Scientist: The target is a MafI family immunity protein from Bacteroidota: MKKKLAALIEGAKILGLPQRDLDSTNDFLINHEYGLCYDTVITQLYEYDIEIDNKIYSLISKIAKDLSLSEDDYLFMKDLVRV

The starting binder is a nanobody, numbered sequentially along its chain: QVQLVESGGGLVQPGGSLRLSCAASGFPPGEFRRLFVGWFRQAPGQGLEAVAAIARITGSPYYADSVKGRFTISRDNSKNTLYLQMNSLRAEDTAVYYCAADRNTVRFLDGEAAYWGQGTLVTVSS

This is the structural model for those sequences.
């Protein structure tokens, strides 16, 4: 889970998530707050309307599985996949 | 109109318990569950302090170090209500407690929430 979350944060950085948000998510990750880390990354990507690709969406889905979330919990992120 | 209304504050002795409630109204259907929600407090002459919050997707709680193990946050999305169970209260917990909500998690934790309640006073005194 930790490696997948680090990859998601790096992907979000490349996509343009602001440094303030990245710092907060990294702090959660370092402190083993994986649920808060995940929640923050995806909700901030959505709040800023940052486009993602299918690779990032797949990663969001895989982490949700590790967190025992259902598809309905993250399906709204498909709105950011604009292909 | 969107409103957050706190209740459950009052006077309690050290070591006692209180349960705060925050009723949300005026949000479009389903919108309350999409908010990062939590409690802030402000003691007399002090700045605003984040006490506890709950993530909207994962339900993961955040607690300030000063309240960990004593306070429990929960939410009931069917009732649009947020709760704070406060146990083992101490004099330093005396403050006005505010319910707050925002769509932006980072902004919320920095005290920049879009929606605020009017506050409920908690006094912990012998």
């Amino acid at each position: 889970m930790k490696k997948k979350l680090a990859a998601l944060i790096e992907g979000a950085k490349i996509l343009g998530l602001p440094q303030r948000d990245l710092d907060s998510t990294n702090d959660f990750l370092i402190n083993h707050e994986y649920g808060l880390c995940y929640d923050t990354v995806i909700t901030q990507l959505y709040e800023y309307d940052i486009e993602i690709d299918n690779k990032i969406y797949s990663l969001i889905s895989k982490i949700a599985k590790d967190l025992s979330l259902s598809e309905d919990d993250y399906l709204f992120m498909k709105d950011l996949v604009r292909v | 109109q969107v409103q957050l209304v706190e209740s459950g504050g009052g006077l309690v002795q050290p070591g006692g318990s209180l349960r705060l409630s925050c009723a949300a109204s005026g949000f479009p259907p389903g919108e309350f569950r999409r908010l990062f929600v939590g409690w802030f407090r402000q003691a007399p002459g002090q700045g605003l302090e984040a006490v506890a919050a709950i993530a909207r997707i994962t339900g993961s709680p955040y607690y300030a170090d000063s309240v960990k193990g004593r306070f429990t946050i929960s939410r009931d999305n069917s009732k649009n209500t947020l709760y704070l169970q406060m146990n083992s209260l101490r004099a330093e917990d005396t403050a006005v407690y505010y319910c707050a909500a925002d769509r932006n998690t980072v902004r919320f934790l920095d005290g920049e929430a879009a929606y605020w309640g009017q506050g409920t006073l908690v006094t912990v005194s012998s």

Where do they meet?

Colleague: On a mostly helical surface. The binder's CDR2 hydrogen bonds to target D39 and rests against the nearby G35, L36, I42 and F76. CDR3 reaches target F28, T40 and Q44 and forms salt bridges with target R20. All structures and effects on binding here are computational predictions, not measurements.

Scientist: What happens with T58V in CDR2, together with V106I, R107A and D110G in CDR3?

Colleague: Predicted binding is far weaker, and the variant has no reliable placement. Valine lacks the hydroxyl that lets binder T58 hydrogen bond to target D39 and the G35 backbone, while glycine cannot reproduce the salt bridge from binder D110 to target R20. Either loss could matter, but neither is isolated.

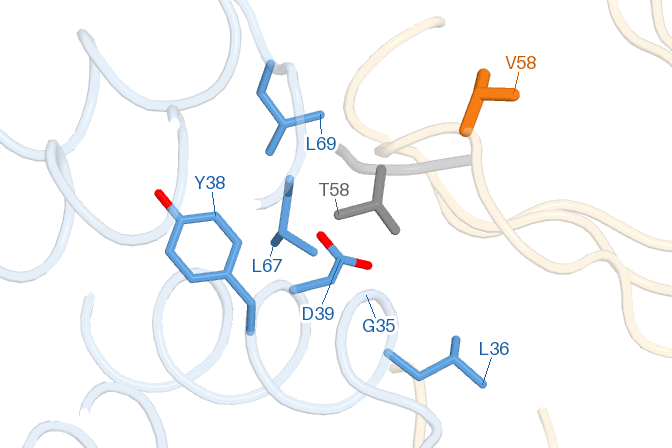
T58V is shown near target G35, L36 and D39, with the old side chain gray, the new one orange and target residues blue. Here and below, any dashes link polar atoms that lie close in one sampled model; the text follows the consensus of the predictions, so the two can differ.

Scientist: And R56G, in CDR2?

Colleague: Predicted affinity rises, making this variant the reference, the design that further replacements build on. Arginine lies against target T43 and makes a backbone hydrogen bond to target D39, which glycine only grazes. However, binder R33 gains a salt bridge with target D73, and binder R34 and T58 gain packing against target F76 and D39, respectively. Removing the long side chain may let CDR1 settle closer.

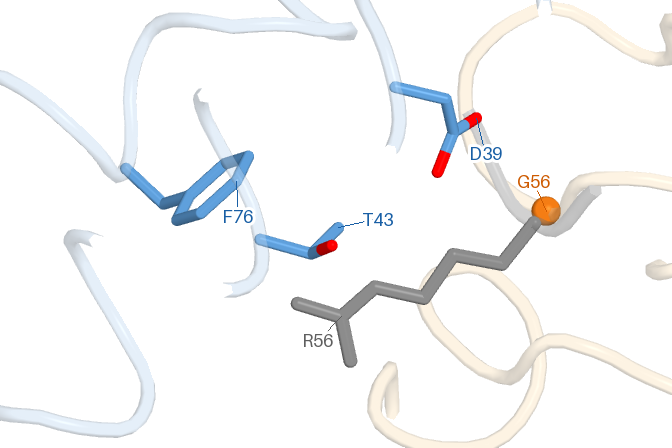
R56G is shown with target D39, T43 and F76.

Scientist: How about T58D and S60T in CDR2, with N104Q and D110W in CDR3?

Colleague: Predicted affinity is far lower, with no dependable model of the complex. In the reference, binder T58 bonds to target D39, so aspartate could bring like charges together. Tryptophan also removes the charge paired with target R20. The other replacements alter residues touching target G35, L36 and Q44, so the cause remains open.

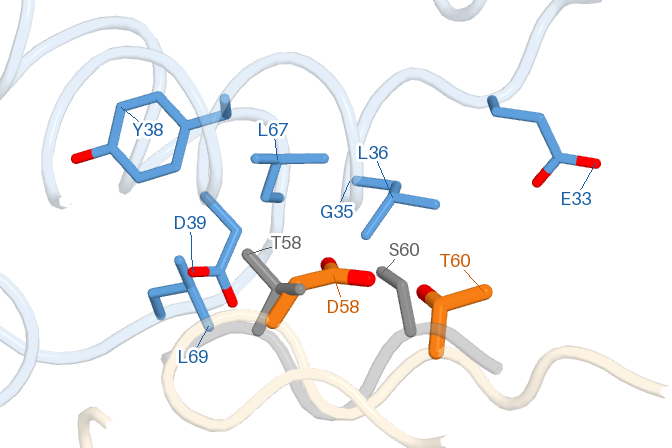
T58D and S60T are shown near target G35, L36 and D39.

Scientist: What does T105V do in CDR3?

Colleague: Predicted binding is essentially unchanged, so the reference keeps threonine. That residue only brushes target T40, T43 and Q44, whereas the similarly shaped but nonpolar valine sits against T40. Meanwhile, binder V106 loses its packing with target D21, perhaps offsetting any benefit.

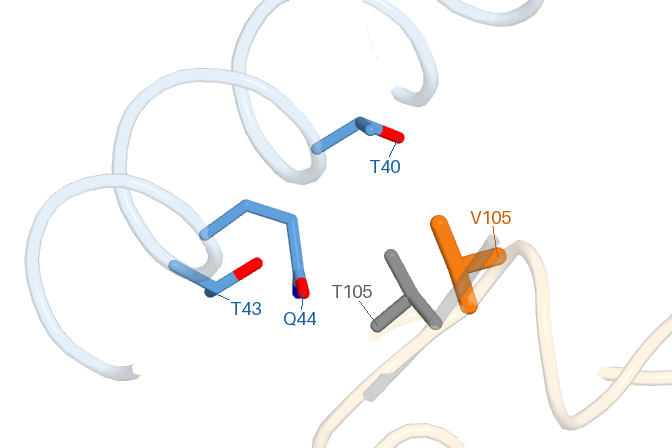
T105V is shown with target T40, T43 and Q44.

Scientist: And P29S, in CDR1?

Colleague: Predicted affinity stays about level, and proline is retained. Neither the rigid proline nor the more flexible serine makes lasting contact with the target, which may explain the indifference.

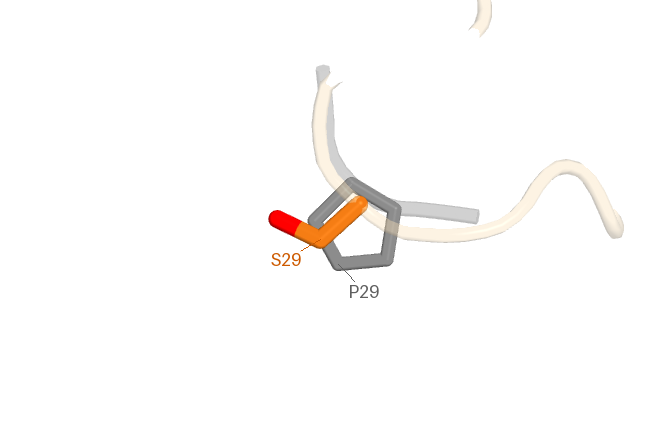
P29S is shown with no target residue close enough to draw.

Scientist: What about R33K in the same loop?

Colleague: Predicted binding is stronger, and K33 joins G56 in the reference. Arginine and lysine both form a salt bridge with target D73. Lysine carries its positive charge on a smaller group, but the contacts do not explain the gain.

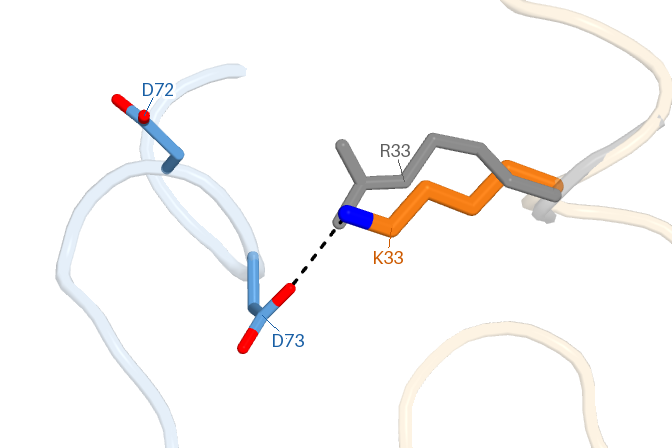
R33K is shown beside target D72 and D73.

Scientist: How does A55H in CDR2 fare?

Colleague: Predicted affinity falls sharply. Alanine fits against target D39, and histidine extends to target T43 as well. Although binder T58 picks up target L69, binder I57 loses its backbone hydrogen bond to target D39 and its packing against D39 and D73. The larger ring probably pushes the loop out of position.

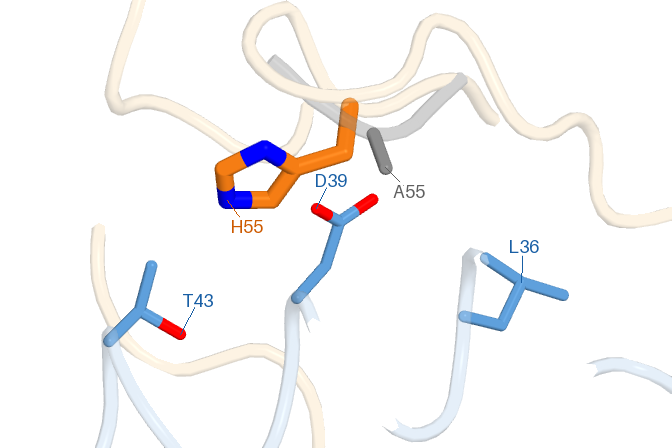
A55H is shown with target L36, D39 and T43.

Scientist: What follows from R103L in CDR3?

Colleague: Predicted binding is weaker. Leucine preserves both the backbone hydrogen bond to target Q44 and the packing against target E47, but binder K33 loses its salt bridge with target D73. Arginine's positive charge may also suit the acidic E47 better than a hydrocarbon does.

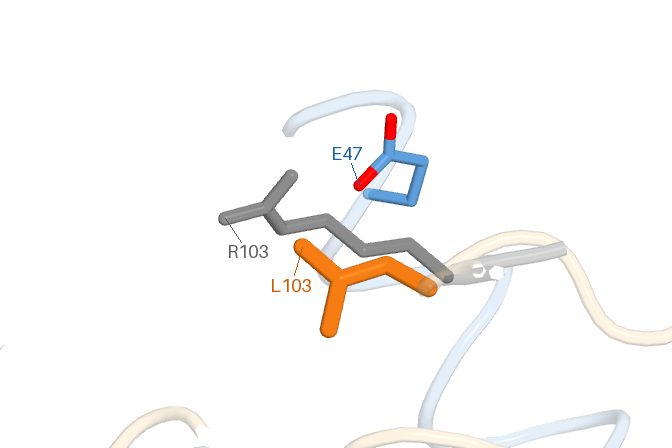
R103L is shown beside target E47.

Scientist: And L109F, further along that loop?

Colleague: Predicted affinity is lower. Both side chains lie against target F28, but contacts shift elsewhere. Binder T58 gains target Y38, and binder T105 and V106 gain target Q44. Lost are the salt bridge from binder K33 to target D73 and the hydrogen bonds from binder T58 and R103 to target G35 and Q44, respectively. Accommodating the ring may disturb the wider fit.

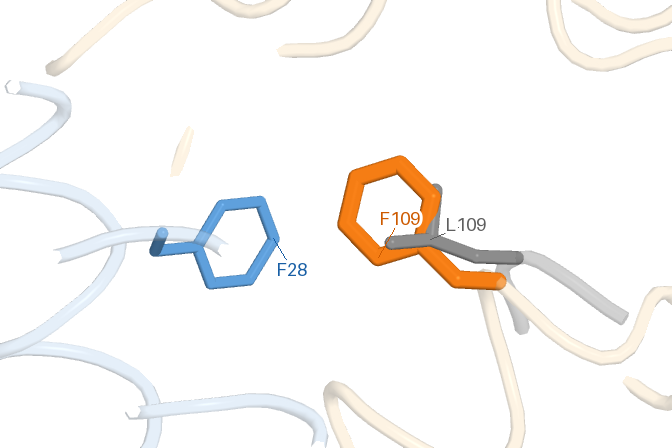
L109F is shown beside target F28.

Scientist: Suppose CDR3 takes T105V, V106A, R107G and A114E together?

Colleague: Predicted affinity is higher, and this variant becomes the reference. Binder position 105 trades contact with target F28 for T40 and Q44. Binder A106 still rests on target R20, position 107 still only skims it, and position 114 has no stable contact either way. Binder G56 gains a backbone hydrogen bond to target D39, while binder N104 loses its packing with target Q44 and binder D110 its salt bridge with target R20.

Smaller side chains at 106 and 107 may help the loop settle. T105V alone is neutral in an earlier reference, and no single replacement can take the credit.

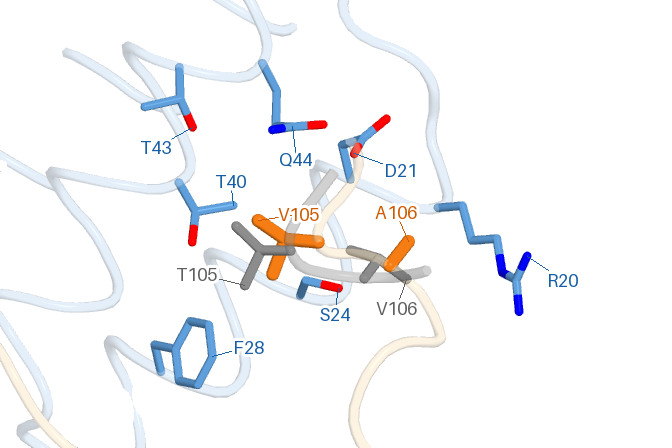
T105V and V106A are shown with target R20, F28, T40 and Q44.

Scientist: Back in CDR2, what does G56D do?

Colleague: Predicted binding becomes much weaker. Glycine's backbone hydrogen bond to target D39 disappears, leaving aspartate with only a glancing contact. Arginine makes that bond in the starting design, so size alone is an unlikely explanation. Repulsion between the neighboring carboxylates is more plausible.

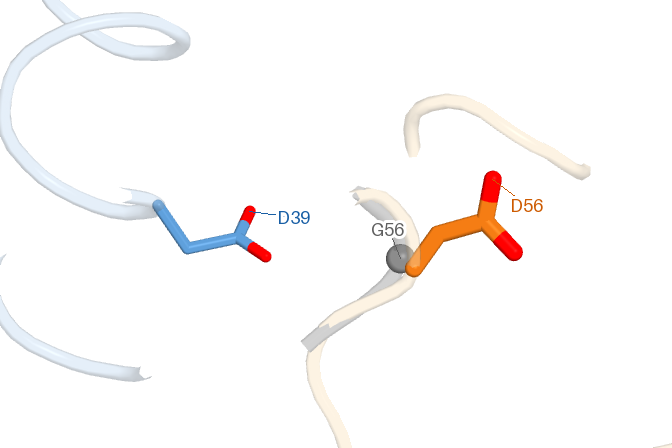
G56D is shown beside target D39.

Scientist: What about I57R and P61H in CDR2, plus R103N and G107Q in CDR3?

Colleague: Predicted affinity falls steeply, and the binder cannot be placed with confidence. In the reference, binder I57 nestles among target D39, I42, D73 and F76, a partly hydrophobic patch that may suit arginine poorly. Asparagine also shortens the side chain lying against target E47. Binder P61 and G107 hardly touch the target, though their replacements could still affect loop shape.

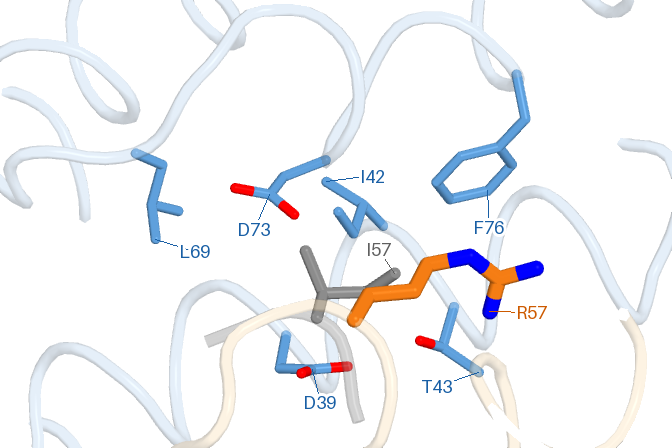
I57R is shown among target D39, I42, D73 and F76.

Scientist: And A106V, G107A, F108Y and L109Y, all in CDR3?

Colleague: This variant has much weaker predicted binding. Binder Y109 reaches target F28, which leucine does not steadily contact in the current reference, while positions 106 to 108 behave much as before. Binder F36 shifts from target L36 to D39, binder G56 loses its bond to D39, and binder V105 leaves target Q44. The combined bulk may displace the other loops.

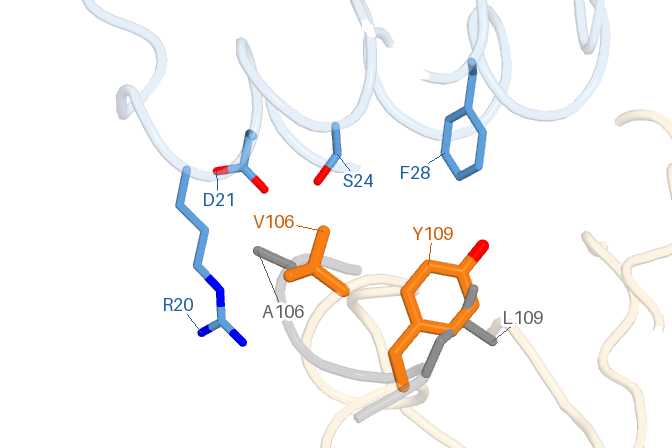
A106V and L109Y are shown with target R20, D21, S24 and F28.

Scientist: How do A55V and S60D in CDR2 fare with R103G and V105I in CDR3?

Colleague: Predicted affinity is much lower, and the bound arrangement is uncertain. Valine and isoleucine enlarge residues already touching target D39 and T40, respectively. Aspartate adds charge where serine meets target G35 and L36, and glycine removes the side chain resting on target E47. Any of these could contribute.

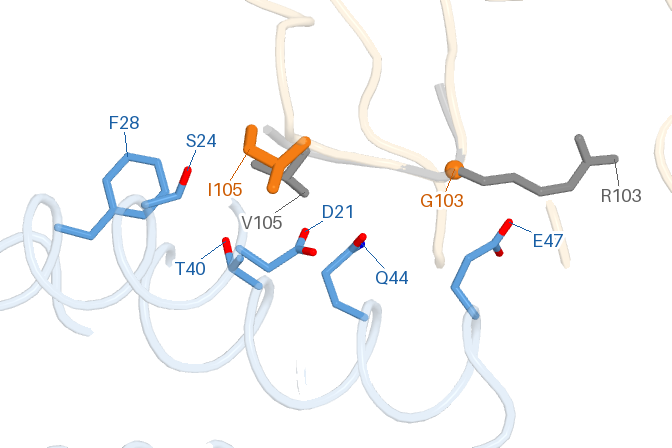
V105I and R103G are shown near target T40, Q44 and E47.

Scientist: What does S60N do by itself?

Colleague: It makes predicted binding far weaker. Asparagine touches target G35 and L36 just as serine does, but binder T58 loses its side-chain hydrogen bond to target D39. That suggests CDR2 has little room here for a larger residue.

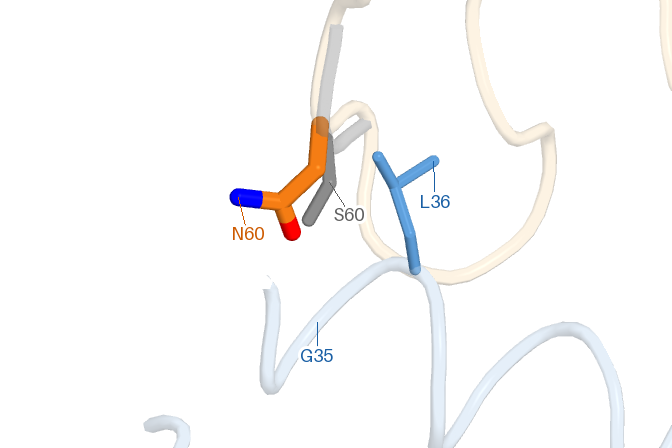
S60N is shown with target G35 and L36.

Scientist: What about K33R, G56R, T58V and G107A, spread across the three loops?

Colleague: Predicted affinity falls a long way, with no trustworthy pose to inspect. The arginines undo earlier favorable replacements, although binder K33 now only grazes target D72. Valine again removes the hydroxyl that bonds to target G35 and D39, and alanine adds a methyl group near target R20. Their individual effects cannot be separated.

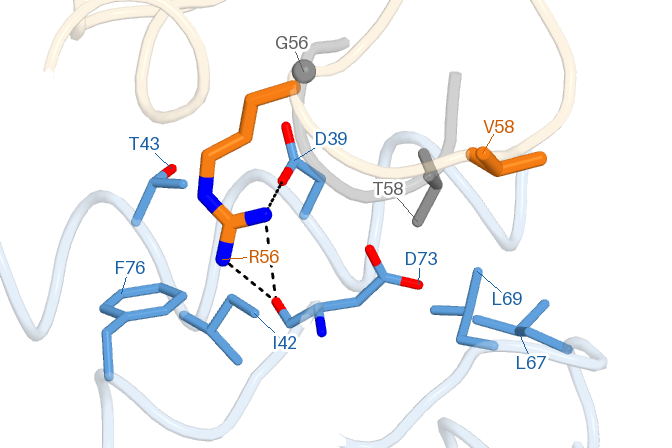
T58V and G56R are shown near target D39, I42, T43 and F76.

Scientist: And A106G, in CDR3?

Colleague: Predicted binding is weaker. Glycine makes a backbone hydrogen bond to target D21 but gives up alanine's packing against target R20. The new bond apparently does not repay the lost contact or the added flexibility.

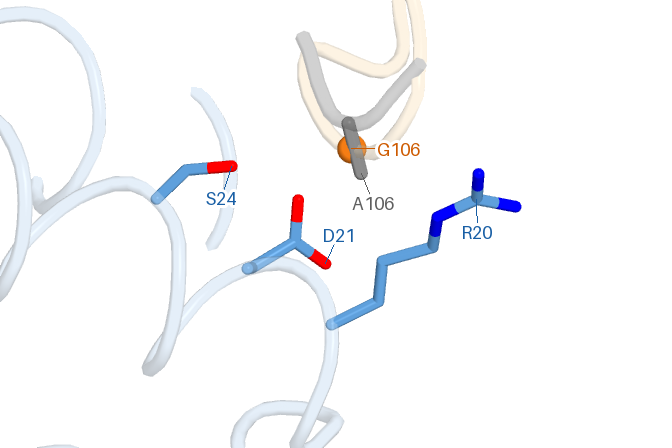
A106G is shown with target R20, D21 and S24.

Scientist: What happens with R34G and F36V in CDR1, alongside T58R and Y62F in CDR2?

Colleague: Predicted affinity is far lower, and no convincing complex emerges. In the reference, binder R34 lies against target Y46 and F76, and binder F36 against target L36, which binder Y62 only brushes. Shrinking the CDR1 side chains probably sacrifices packing, while arginine is unlikely to reproduce threonine's close bonds to target G35 and D39.

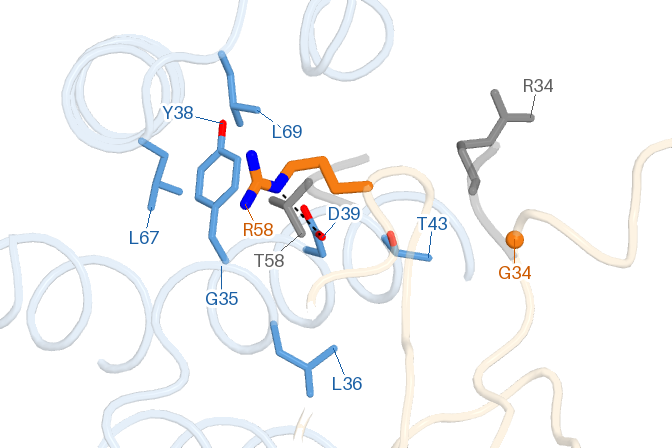
T58R and R34G are shown near target G35, L36, D39 and T43.

Scientist: Which design comes out best overall?

Colleague: The one carrying R33K, R56G, T105V, V106A, R107G and A114E. Its predicted binding is far stronger than the starting design's, and its interface is modelled with confidence.

Its sequence is: QVQLVESGGGLVQPGGSLRLSCAASGFPPGEFKRLFVGWFRQAPGQGLEAVAAIAGITGSPYYADSVKGRFTISRDNSKNTLYLQMNSLRAEDTAVYYCAADRNVAGFLDGEAEYWGQGTLVTVSS

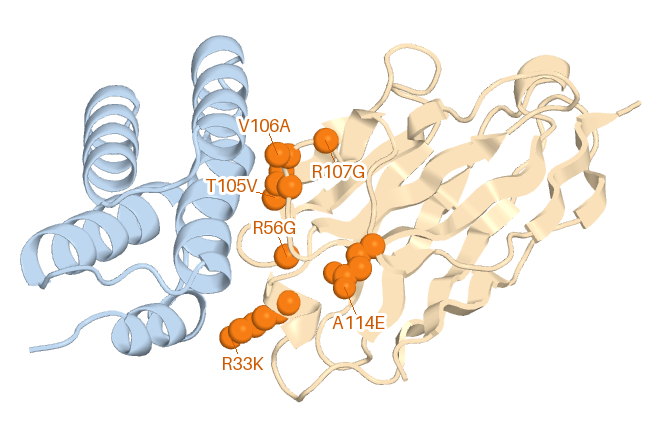
The whole final complex is shown with the target pale blue, the binder pale orange and side chains that differ from the start as orange spheres.

Scientist: So what does this target want from a binder?

Colleague: The predictions favor a compact CDR2 whose backbone at positions 56 to 58 hydrogen bonds to target D39. That goes with a small A55, G56 and S60, a hydrophobic I57 against target I42 and F76, and a hydroxyl on T58. The case for binder I57 and T58 rests on contacts and combined replacements only. In CDR1, lysine is preferred at 33, while R34 and F36 provide packing.

In CDR3, the favored design places R103 against target E47, N104 in hydrogen bonds with target Q44 and Y48, and V105 against target T40 and Q44. The binder's small A106 and acidic E112 both engage target R20.

The predictions argue against acidic side chains beside target D39, extra bulk at binder positions 55 and 60, aromatic rings at 109, leucine at 103 and glycine at 106. They also suggest that an added contact is seldom worth disturbing the hydrogen bonds around target D39.